The binder covers a largely hydrophobic surface near the N-terminus of its target, a polysaccharide deacetylase family protein from Bacteroidota. Tryptophan, phenylalanine and leucine side chains project from a helix and its neighboring loops, and a cluster of basic residues lies alongside.

The target's sequence is: MWYWVKTSRFVRWLFPHFVWKMPAGERLVYLTFDDGPIPGVTDWVLEQLEQFQAKATFFCIGENVNRHRTVYDKIRAQGHSIGNHTQTHANGWKTDSSEYIQEFEDCQAQLDTKTTLFRPPYGKIRRSQRKQLEKLGTRIIMWDVLSADFDTQISPENCLENVLNNIEDGSIVIFHDSLKAEKNLRYALPRTLEFLQQKGFKAVALTQTCS

The starting design is a minibinder of 94 residues: GFDSDDDDEDVSTPNGRMIRVLKMMANATLRRMNALKKLLADLFDELDEVNANDDGDDDDRRRELKAQIALAKARLGALNARGYVLMRQIDALR

Structure prediction before any mutation:
Amino acid sequence: MWYWVKTSRFVRWLFPHFVWKMPAGERLVYLTFDDGPIPGVTDWVLEQLEQFQAKATFFCIGENVNRHRTVYDKIRAQGHSIGNHTQTHANGWKTDSSEYIQEFEDCQAQLDTKTTLFRPPYGKIRRSQRKQLEKLGTRIIMWDVLSADFDTQISPENCLENVLNNIEDGSIVIFHDSLKAEKNLRYALPRTLEFLQQKGFKAVALTQTCS
Amino acid sequence: GFDSDDDDEDVSTPNGRMIRVLKMMANATLRRMNALKKLLADLFDELDEVNANDDGDDDDRRRELKAQIALAKARLGALNARGYVLMRQIDALR
């Protein structure tokens, strides 16, 4: 599978309604995790973040929250931010807009936090869907750097290089706390956290109730 | 797909009309980039299948796939560079 590891400035410029990257100036990096919570995987991510005194943002699938409530509550208890990732990981390009908004609302009910953070599964959302979510006060969070940890065809070292070669002040970085990504994630995440510490970056969460 | 809201240009002015044209070109560039990303994904999937089969008779196909991948990557880079130029042209008119 081929993908762009670094989101191009042209694409970010074309879609100014989405949040691709946070403002530079404070040496902050925003680690984000999609598709959880998953027992064992998400638990381990939380242990890594705690060891490095880092905070992150978790874009959770509503079905996984329902099935793994204890792991979900642990994310919240440790002070990380929560984002909405639809109820069933819906593809916005293949889902009617009314059904997509229902996917969002079903996930919001599972999250029980009224977060304003949303990331479309696959990065795929229609203009009408975006506009409806924005009217609900929702921010659409995309990314600056893709680890590609889900790609079983790359080495764990290449996954790490995708992150370290492209991270900069204000970067939003996407990982996946999923079984498919676990091998690459277990290699890349601790080494990313160590790199941020050595370079004087601080890993922080996105503000989930931004006004 | 959907790229941007296009209702914020003042087409009563020459600059506003030019920005609208440049935005149409930028959207076309993005559509071509997305098509190449899909092509690359398909080419890599086929290369993975050829490599998994490893019977030696596929060396010519493997070389052809690698050549197509290299060409698609180069085209994608050129389109991204074109997009950057369009971005700068629009910003200069605002």

All structures here are computed, and each verdict rests on a prediction about the interface, with no affinity measured.

At the start, the binder's first helix lies against the target's Met1, Trp2, Phe10, Leu14 and Phe15. Its second helix runs along the target's Trp2, Trp4, Ser8, Arg9 and Trp13, while its acidic N-terminal loop reaches the target's Arg127, Arg130 and Lys131. Each variant is made from, and compared with, the best design so far, which we call the reference.

What happens with F44Y in the first helix and D91E in the second? The variant is a better predicted binder. The binder's Tyr44 rests against the target's Met1 and Trp2, just as the phenylalanine does. Its Glu91 forms a hydrogen bond to the target's Trp13, which the aspartate only grazes. The extra methylene plausibly brings the carboxylate within reach of the indole NH, although the two replacements cannot be credited separately. Both enter the reference.

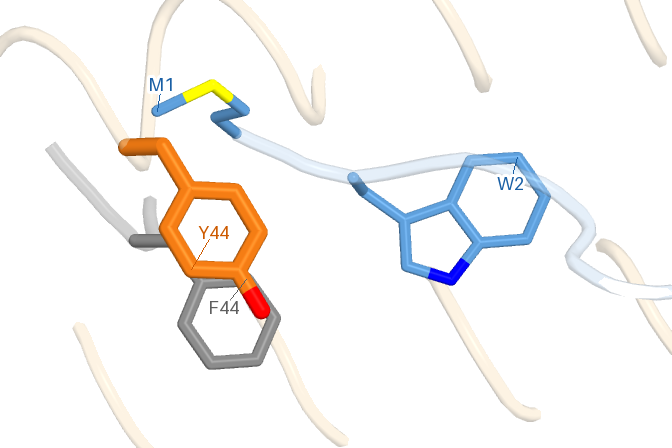
F44Y beside the target's Met1 and Trp2, with the old side chain in gray, the new one in orange and target residues in blue. Only one of the repeated predictions is pictured each time, with dashes for its possible hydrogen bonds; the text goes by what most predictions agree on, which may be fewer bonds.

How does the design respond to M33A, Y84F and E91K? The combination is computed to be strongly unfavorable, and the reference stays. In the reference, Met33 lies against the target's Phe10, while Tyr84 and Glu91 hydrogen-bond to the target's Arg9 and Trp13, respectively. The variant cannot be placed reliably on the target, so its contacts are unknown. It gives up hydrophobic bulk, a hydroxyl and a carboxylate at once, and any of these might matter.

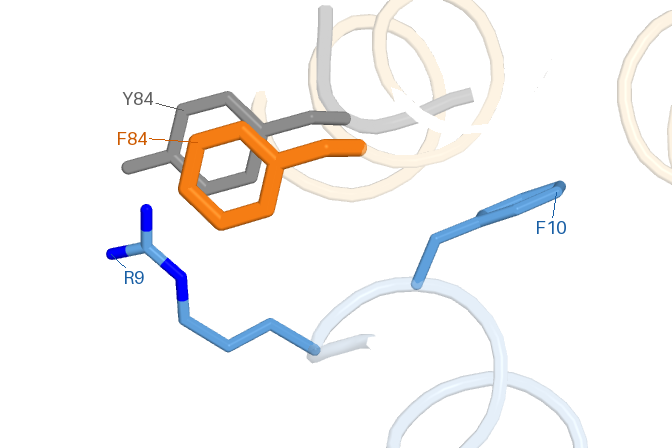
Y84F, superimposed on the reference pose, near the target's Arg9 and Phe10.

What about A26L, I90V and E91Y? This is a far poorer predicted binder, and it is set aside. The binder's Ala26 normally sits against the target's Phe10, with Ile90 and Glu91 at the target's Trp13. Leucine might crowd a space that fits alanine, and tyrosine is much bulkier than glutamate, but with no dependable structure for the variant these remain guesses.

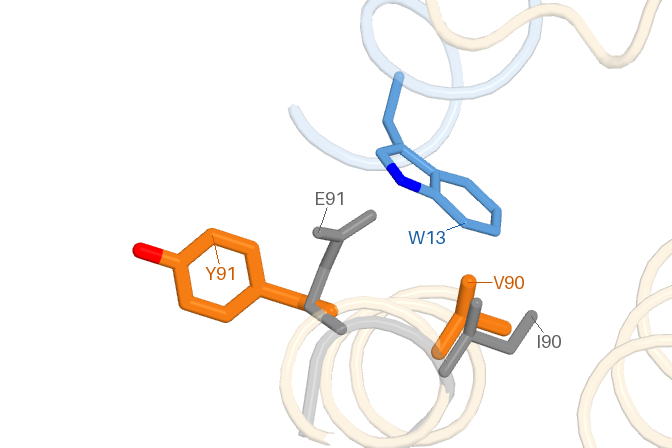
E91Y and I90V, superimposed on the reference pose, beside the target's Trp13.

What does M87E do by itself? It is computed to be highly unfavorable, so Met87 stays. This methionine in the binder's second helix presses against the target's Trp13, and with glutamate there, no convincing bound arrangement emerges. A flexible, nonpolar side chain suits an indole ring, whereas a carboxylate is costly to take out of water. We can infer that the same tryptophan accepts a polar partner at binder position 91 and prefers a nonpolar one at 87.

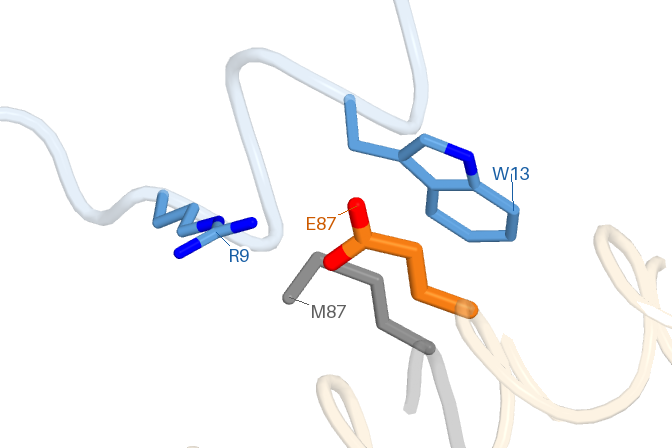
M87E with the target's Arg9 and Trp13.

What if two amides come in, through L30Q and M87N? The result is a much poorer predicted binder, and neither is kept. In the reference, Leu30 nestles against the target's Leu14 and Phe15, and Met87 covers the target's Trp13. The variant's placement is uncertain. Making a hydrophobic contact polar on each helix is a likely cause, though we cannot divide the blame.

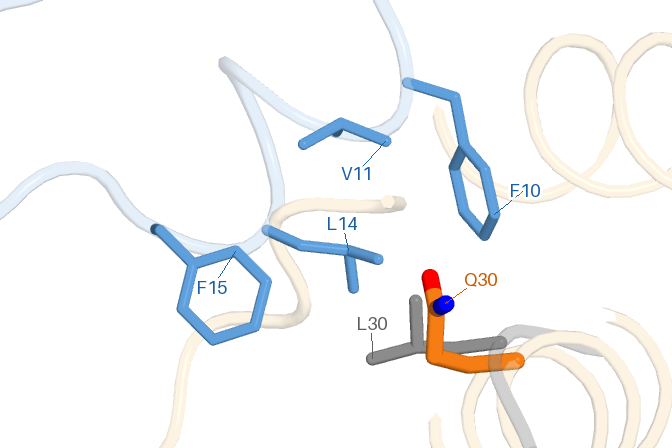
L30Q, overlaid on the reference pose, among the target's Phe10, Val11, Leu14 and Phe15.

Where do K37R, Y84H and E91A lead? Together they are computed to be very unfavorable, leaving the reference unchanged. Beforehand, the binder's Lys37 lies along the target's Trp2, and its Tyr84 and Glu91 supply hydrogen bonds to the target's Arg9 and Trp13. Arginine keeps the positive charge, histidine shortens the aromatic side chain's reach, and alanine removes an acceptor. No trustworthy complex is available to show which matters.

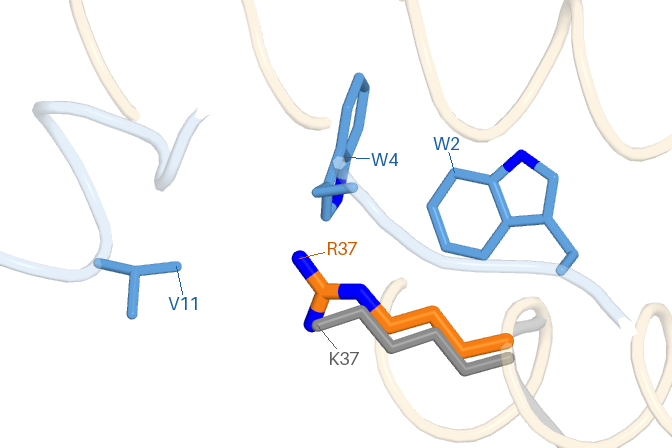
K37R, overlaid on the reference pose, near the target's Trp2, Trp4 and Val11.

How do D48E and G83D fare? They give a far poorer predicted binder, with no well-defined position on the target, and are dropped. The binder's Asp48 only brushes the target's Gln153, as its Gly83 does the target's Phe10, so lost contacts explain little. Perhaps glycine leaves room for the helix to approach the hydrophobic surface and aspartate intrudes there, but that replacement is not tested alone.

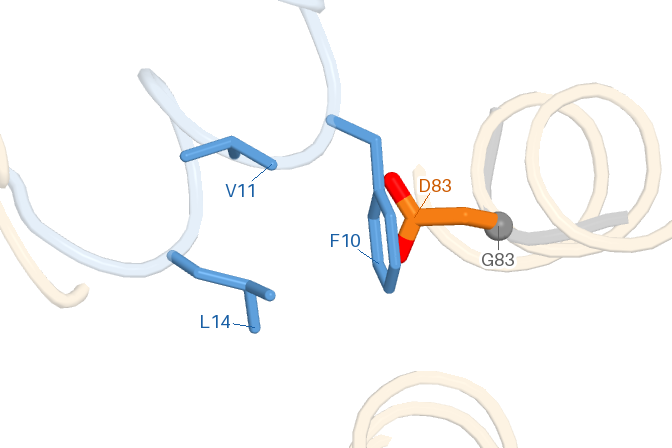
G83D, placed on the reference pose, with the target's Phe10, Val11 and Leu14.

What would you expect from L30V with M87K? The pair is computed to be strongly unfavorable and is not retained. The new contacts cannot be modelled with confidence. Valine may fall short of the target's Leu14 and Phe15, which leucine reaches, and lysine puts a charge where methionine meets the target's Trp13. This fits a preference for a nonpolar side chain at binder position 87, although the valine may contribute.

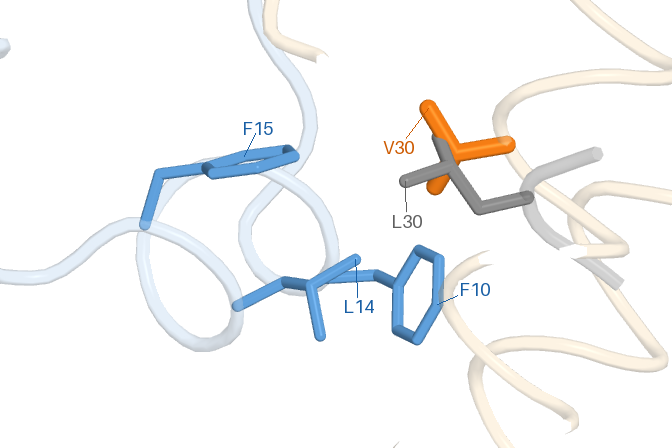
L30V beside the target's Phe10, Leu14 and Phe15.

What follows from reversing a charge in the first helix with K37E? The variant is a far better predicted binder and becomes the reference. Like the lysine, the binder's Glu37 lies against the target's Trp2, but it also makes a hydrogen bond to the target's Trp4. Both side chains have methylenes to lay on a ring, yet only glutamate can accept a hydrogen bond from a donor such as an indole NH. The gain belongs to this single replacement, and the added bond is its likely source.

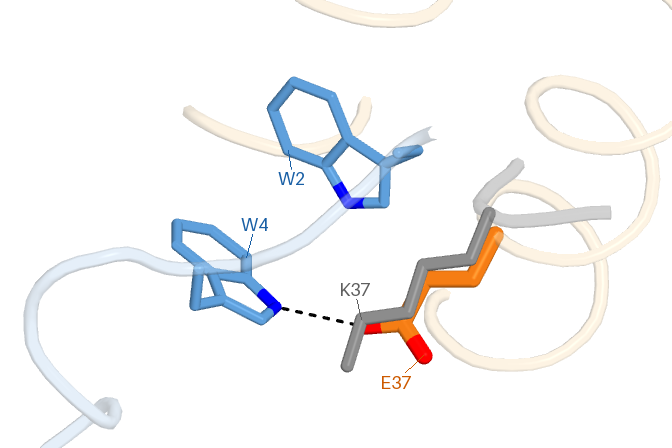
K37E with the target's Trp2 and Trp4.

What does F2Y do in the binder's N-terminal loop? Predicted binding is about the same, so the reference stands. The binder's Phe2 touches the target's Trp13 and Leu14, while tyrosine retains only the contact with Leu14. The loop's contact with that tryptophan therefore seems to count for little.

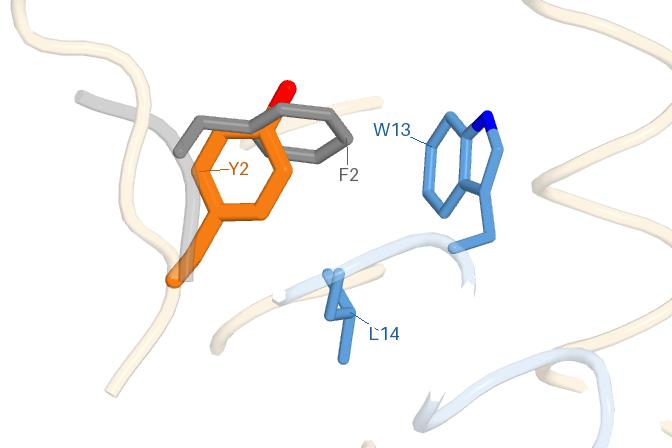
F2Y near the target's Trp13 and Leu14.

And a charge reversal next door, D3K? It is computed to be roughly neutral and is not adopted. The binder's Asp3 lies against the target's Arg127 and forms a salt bridge with Arg130, whereas lysine meets the target's Trp93. Meanwhile, the binder's Asp5 takes up a bridge to Arg130, and its Phe2 moves from the target's Trp13 and Leu14 to Phe15. The loop appears able to compensate by rearranging.

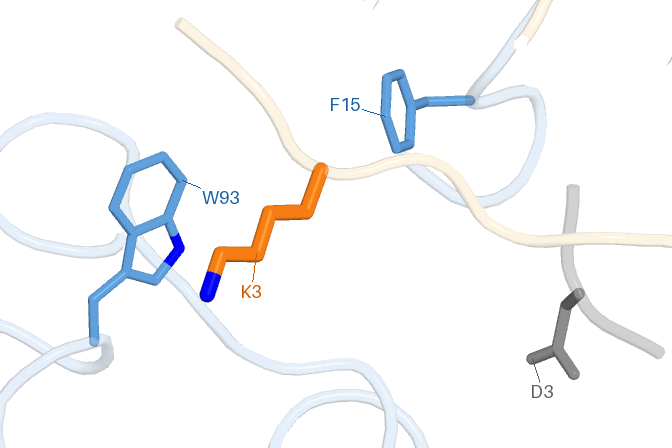
D3K with the target's Phe15 and Trp93, the reference binder overlaid on the new pose.

Does lengthening an acid with D5E matter? Predicted binding is essentially unchanged, and Asp5 stays. In the current reference this aspartate pairs with the target's Lys131, while glutamate pairs with the target's Arg127 and Arg130. The basic cluster seems to offer several nearly equivalent partners.

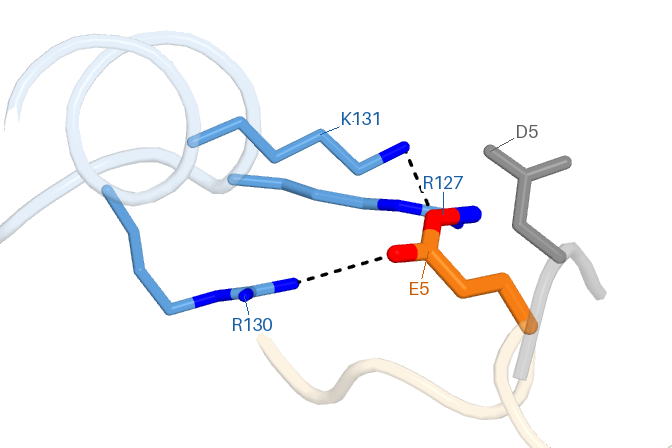
D5E with the target's Arg127, Arg130 and Lys131, the reference binder overlaid on the new pose.

How do L30Y and E91L compare with the reference? They make a comparable predicted binder and are not carried forward. The binder's Tyr30 keeps leucine's contacts with the target's Leu14 and Phe15 and adds Phe10 and Val11. Its Leu91 loses the hydrogen bond to the target's Trp13 and scarcely reaches that ring. A gain may offset a loss, or both effects may be small. In this pairing, at least, position 30 accommodates an aromatic ring.

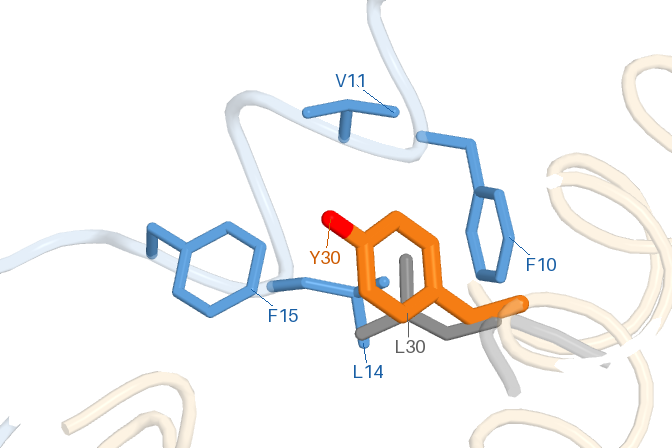
L30Y among the target's Phe10, Val11, Leu14 and Phe15.

What comes of combining F2Y, D3E and A41D? The set is computed to be about neutral, and the reference holds. Binder residue 2 leaves the target's Trp13 and Leu14 for Val11, Phe15, Trp20 and Met142. Binder residue 3 trades its salt bridge with the target's Arg130 for a hydrogen bond to the backbone of Arg127. Where the binder's Ala41 has no lasting contact, aspartate hydrogen-bonds to the backbone of the target's Trp2 and pairs with Lys124. The added contacts bring no clear gain, possibly because displacing water and ordering a loop have their own costs.

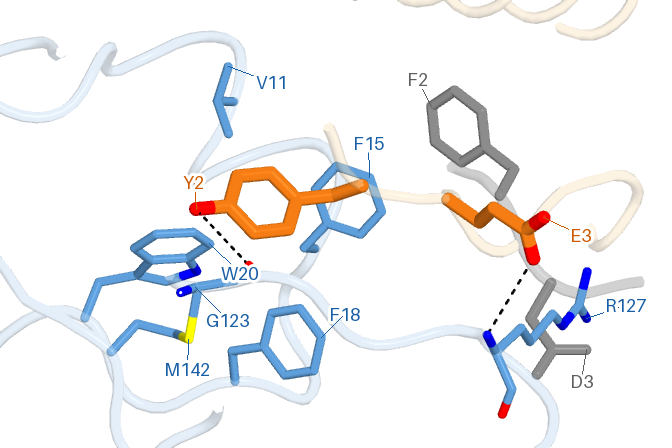
F2Y and D3E with target residues including Val11, Phe15, Trp20, Arg127 and Met142, the reference binder superimposed on the new pose.

What is the effect of E37K, K73R and G83H? The variant is a much poorer predicted binder and is discarded. It sits differently on the target, with its Lys37 making no hydrogen bond to the target's Trp4 and hardly touching Trp2. Its Arg73 keeps lysine's contact with the target's Trp2 and adds a hydrogen bond to Tyr3 and a salt bridge with Asp151. Binder residue 83 now skims the target's Trp93 instead of Phe10. Losing Glu37 probably contributes, given the isolated result for K37E, but the other replacements may too.

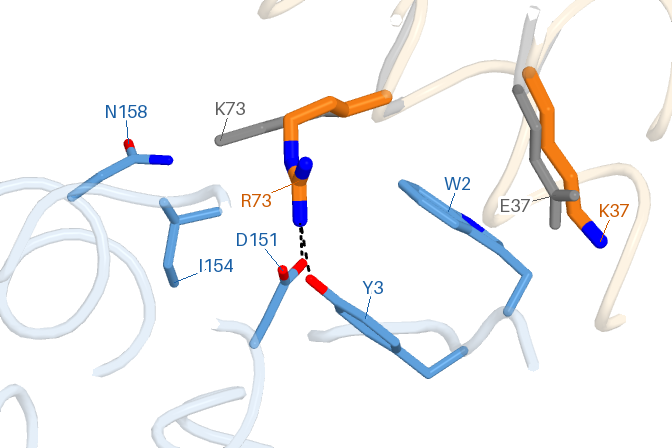
K73R and E37K with target residues including Trp2, Tyr3 and Asp151, the reference binder superimposed on the new pose.

How does the design fare with F2Y, Y84I and I90V? The combination is computed to be favorable, and all three join the reference. Binder residue 2 leaves the target's Trp13 and Leu14 without finding a steady partner. The binder's Ile84 gives up tyrosine's hydrogen bond and close contact with the target's Arg9, only grazing Arg9 and Phe10, while its Val90 maintains isoleucine's contact with the target's Trp13. Elsewhere, the binder's Asp5 gains a salt bridge with the target's Arg127, but its Arg88 comes near the like charge of the target's Arg9. These contacts do not readily explain the improvement.

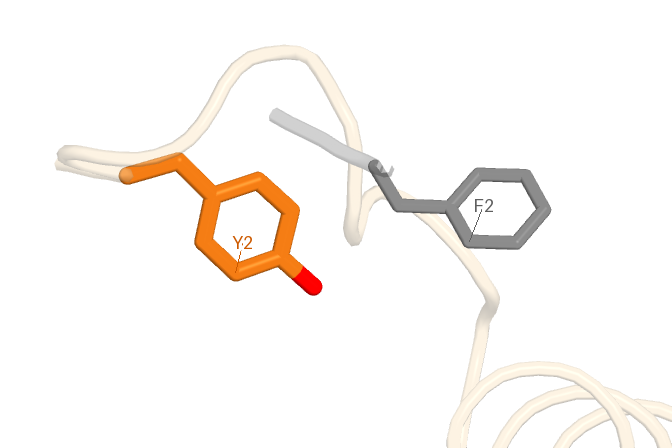
F2Y, with the reference binder overlaid on the new pose and no target residue near enough to draw.

This variant is the best overall, carrying F2Y, K37E, F44Y, Y84I, I90V and D91E. It is a far better predicted binder than the starting design, and its interface is modelled with confidence.

Its sequence is: GYDSDDDDEDVSTPNGRMIRVLKMMANATLRRMNALEKLLADLYDELDEVNANDDGDDDDRRRELKAQIALAKARLGALNARGIVLMRQVEALR

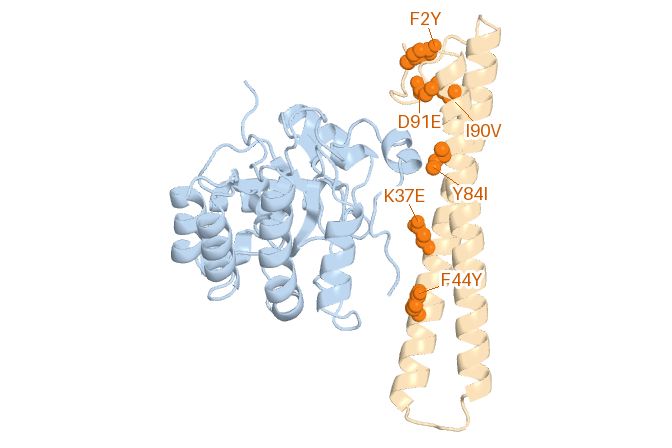
The whole final complex, with the target in pale blue, the binder in pale orange and side chains that differ from the start as orange spheres.

What, then, does this target want? The predictions favor nonpolar cover for its aromatic rings, with hydrogen-bond acceptors beside its tryptophans. The binder's Leu40, Tyr44, Lys73 and Leu76 surround the target's Trp2, and its Asn80 meets the target's Trp4 and Ser8. Its Ala26, Thr29 and Met33 cover the target's Phe10, though none of these positions is tested alone. The clearest preferences are for glutamate at binder position 37, bonding to the target's Trp4, and methionine at 87, against the target's Trp13. Leucine or tyrosine at 30 and valine or isoleucine at 90 also suit this surface, and glutamate at 91 may help without being essential. An acidic loop complements the target's basic cluster, but its exact pairings seem to matter little, and the hydrogen bond from binder position 84 is dispensable.

The predictions argue against lysine at binder position 37 and against charged or polar side chains at 87. More tentatively, since the evidence comes from combined replacements, they favor keeping positions 26 and 83 small and preserving hydrophobic bulk at 30 and 33.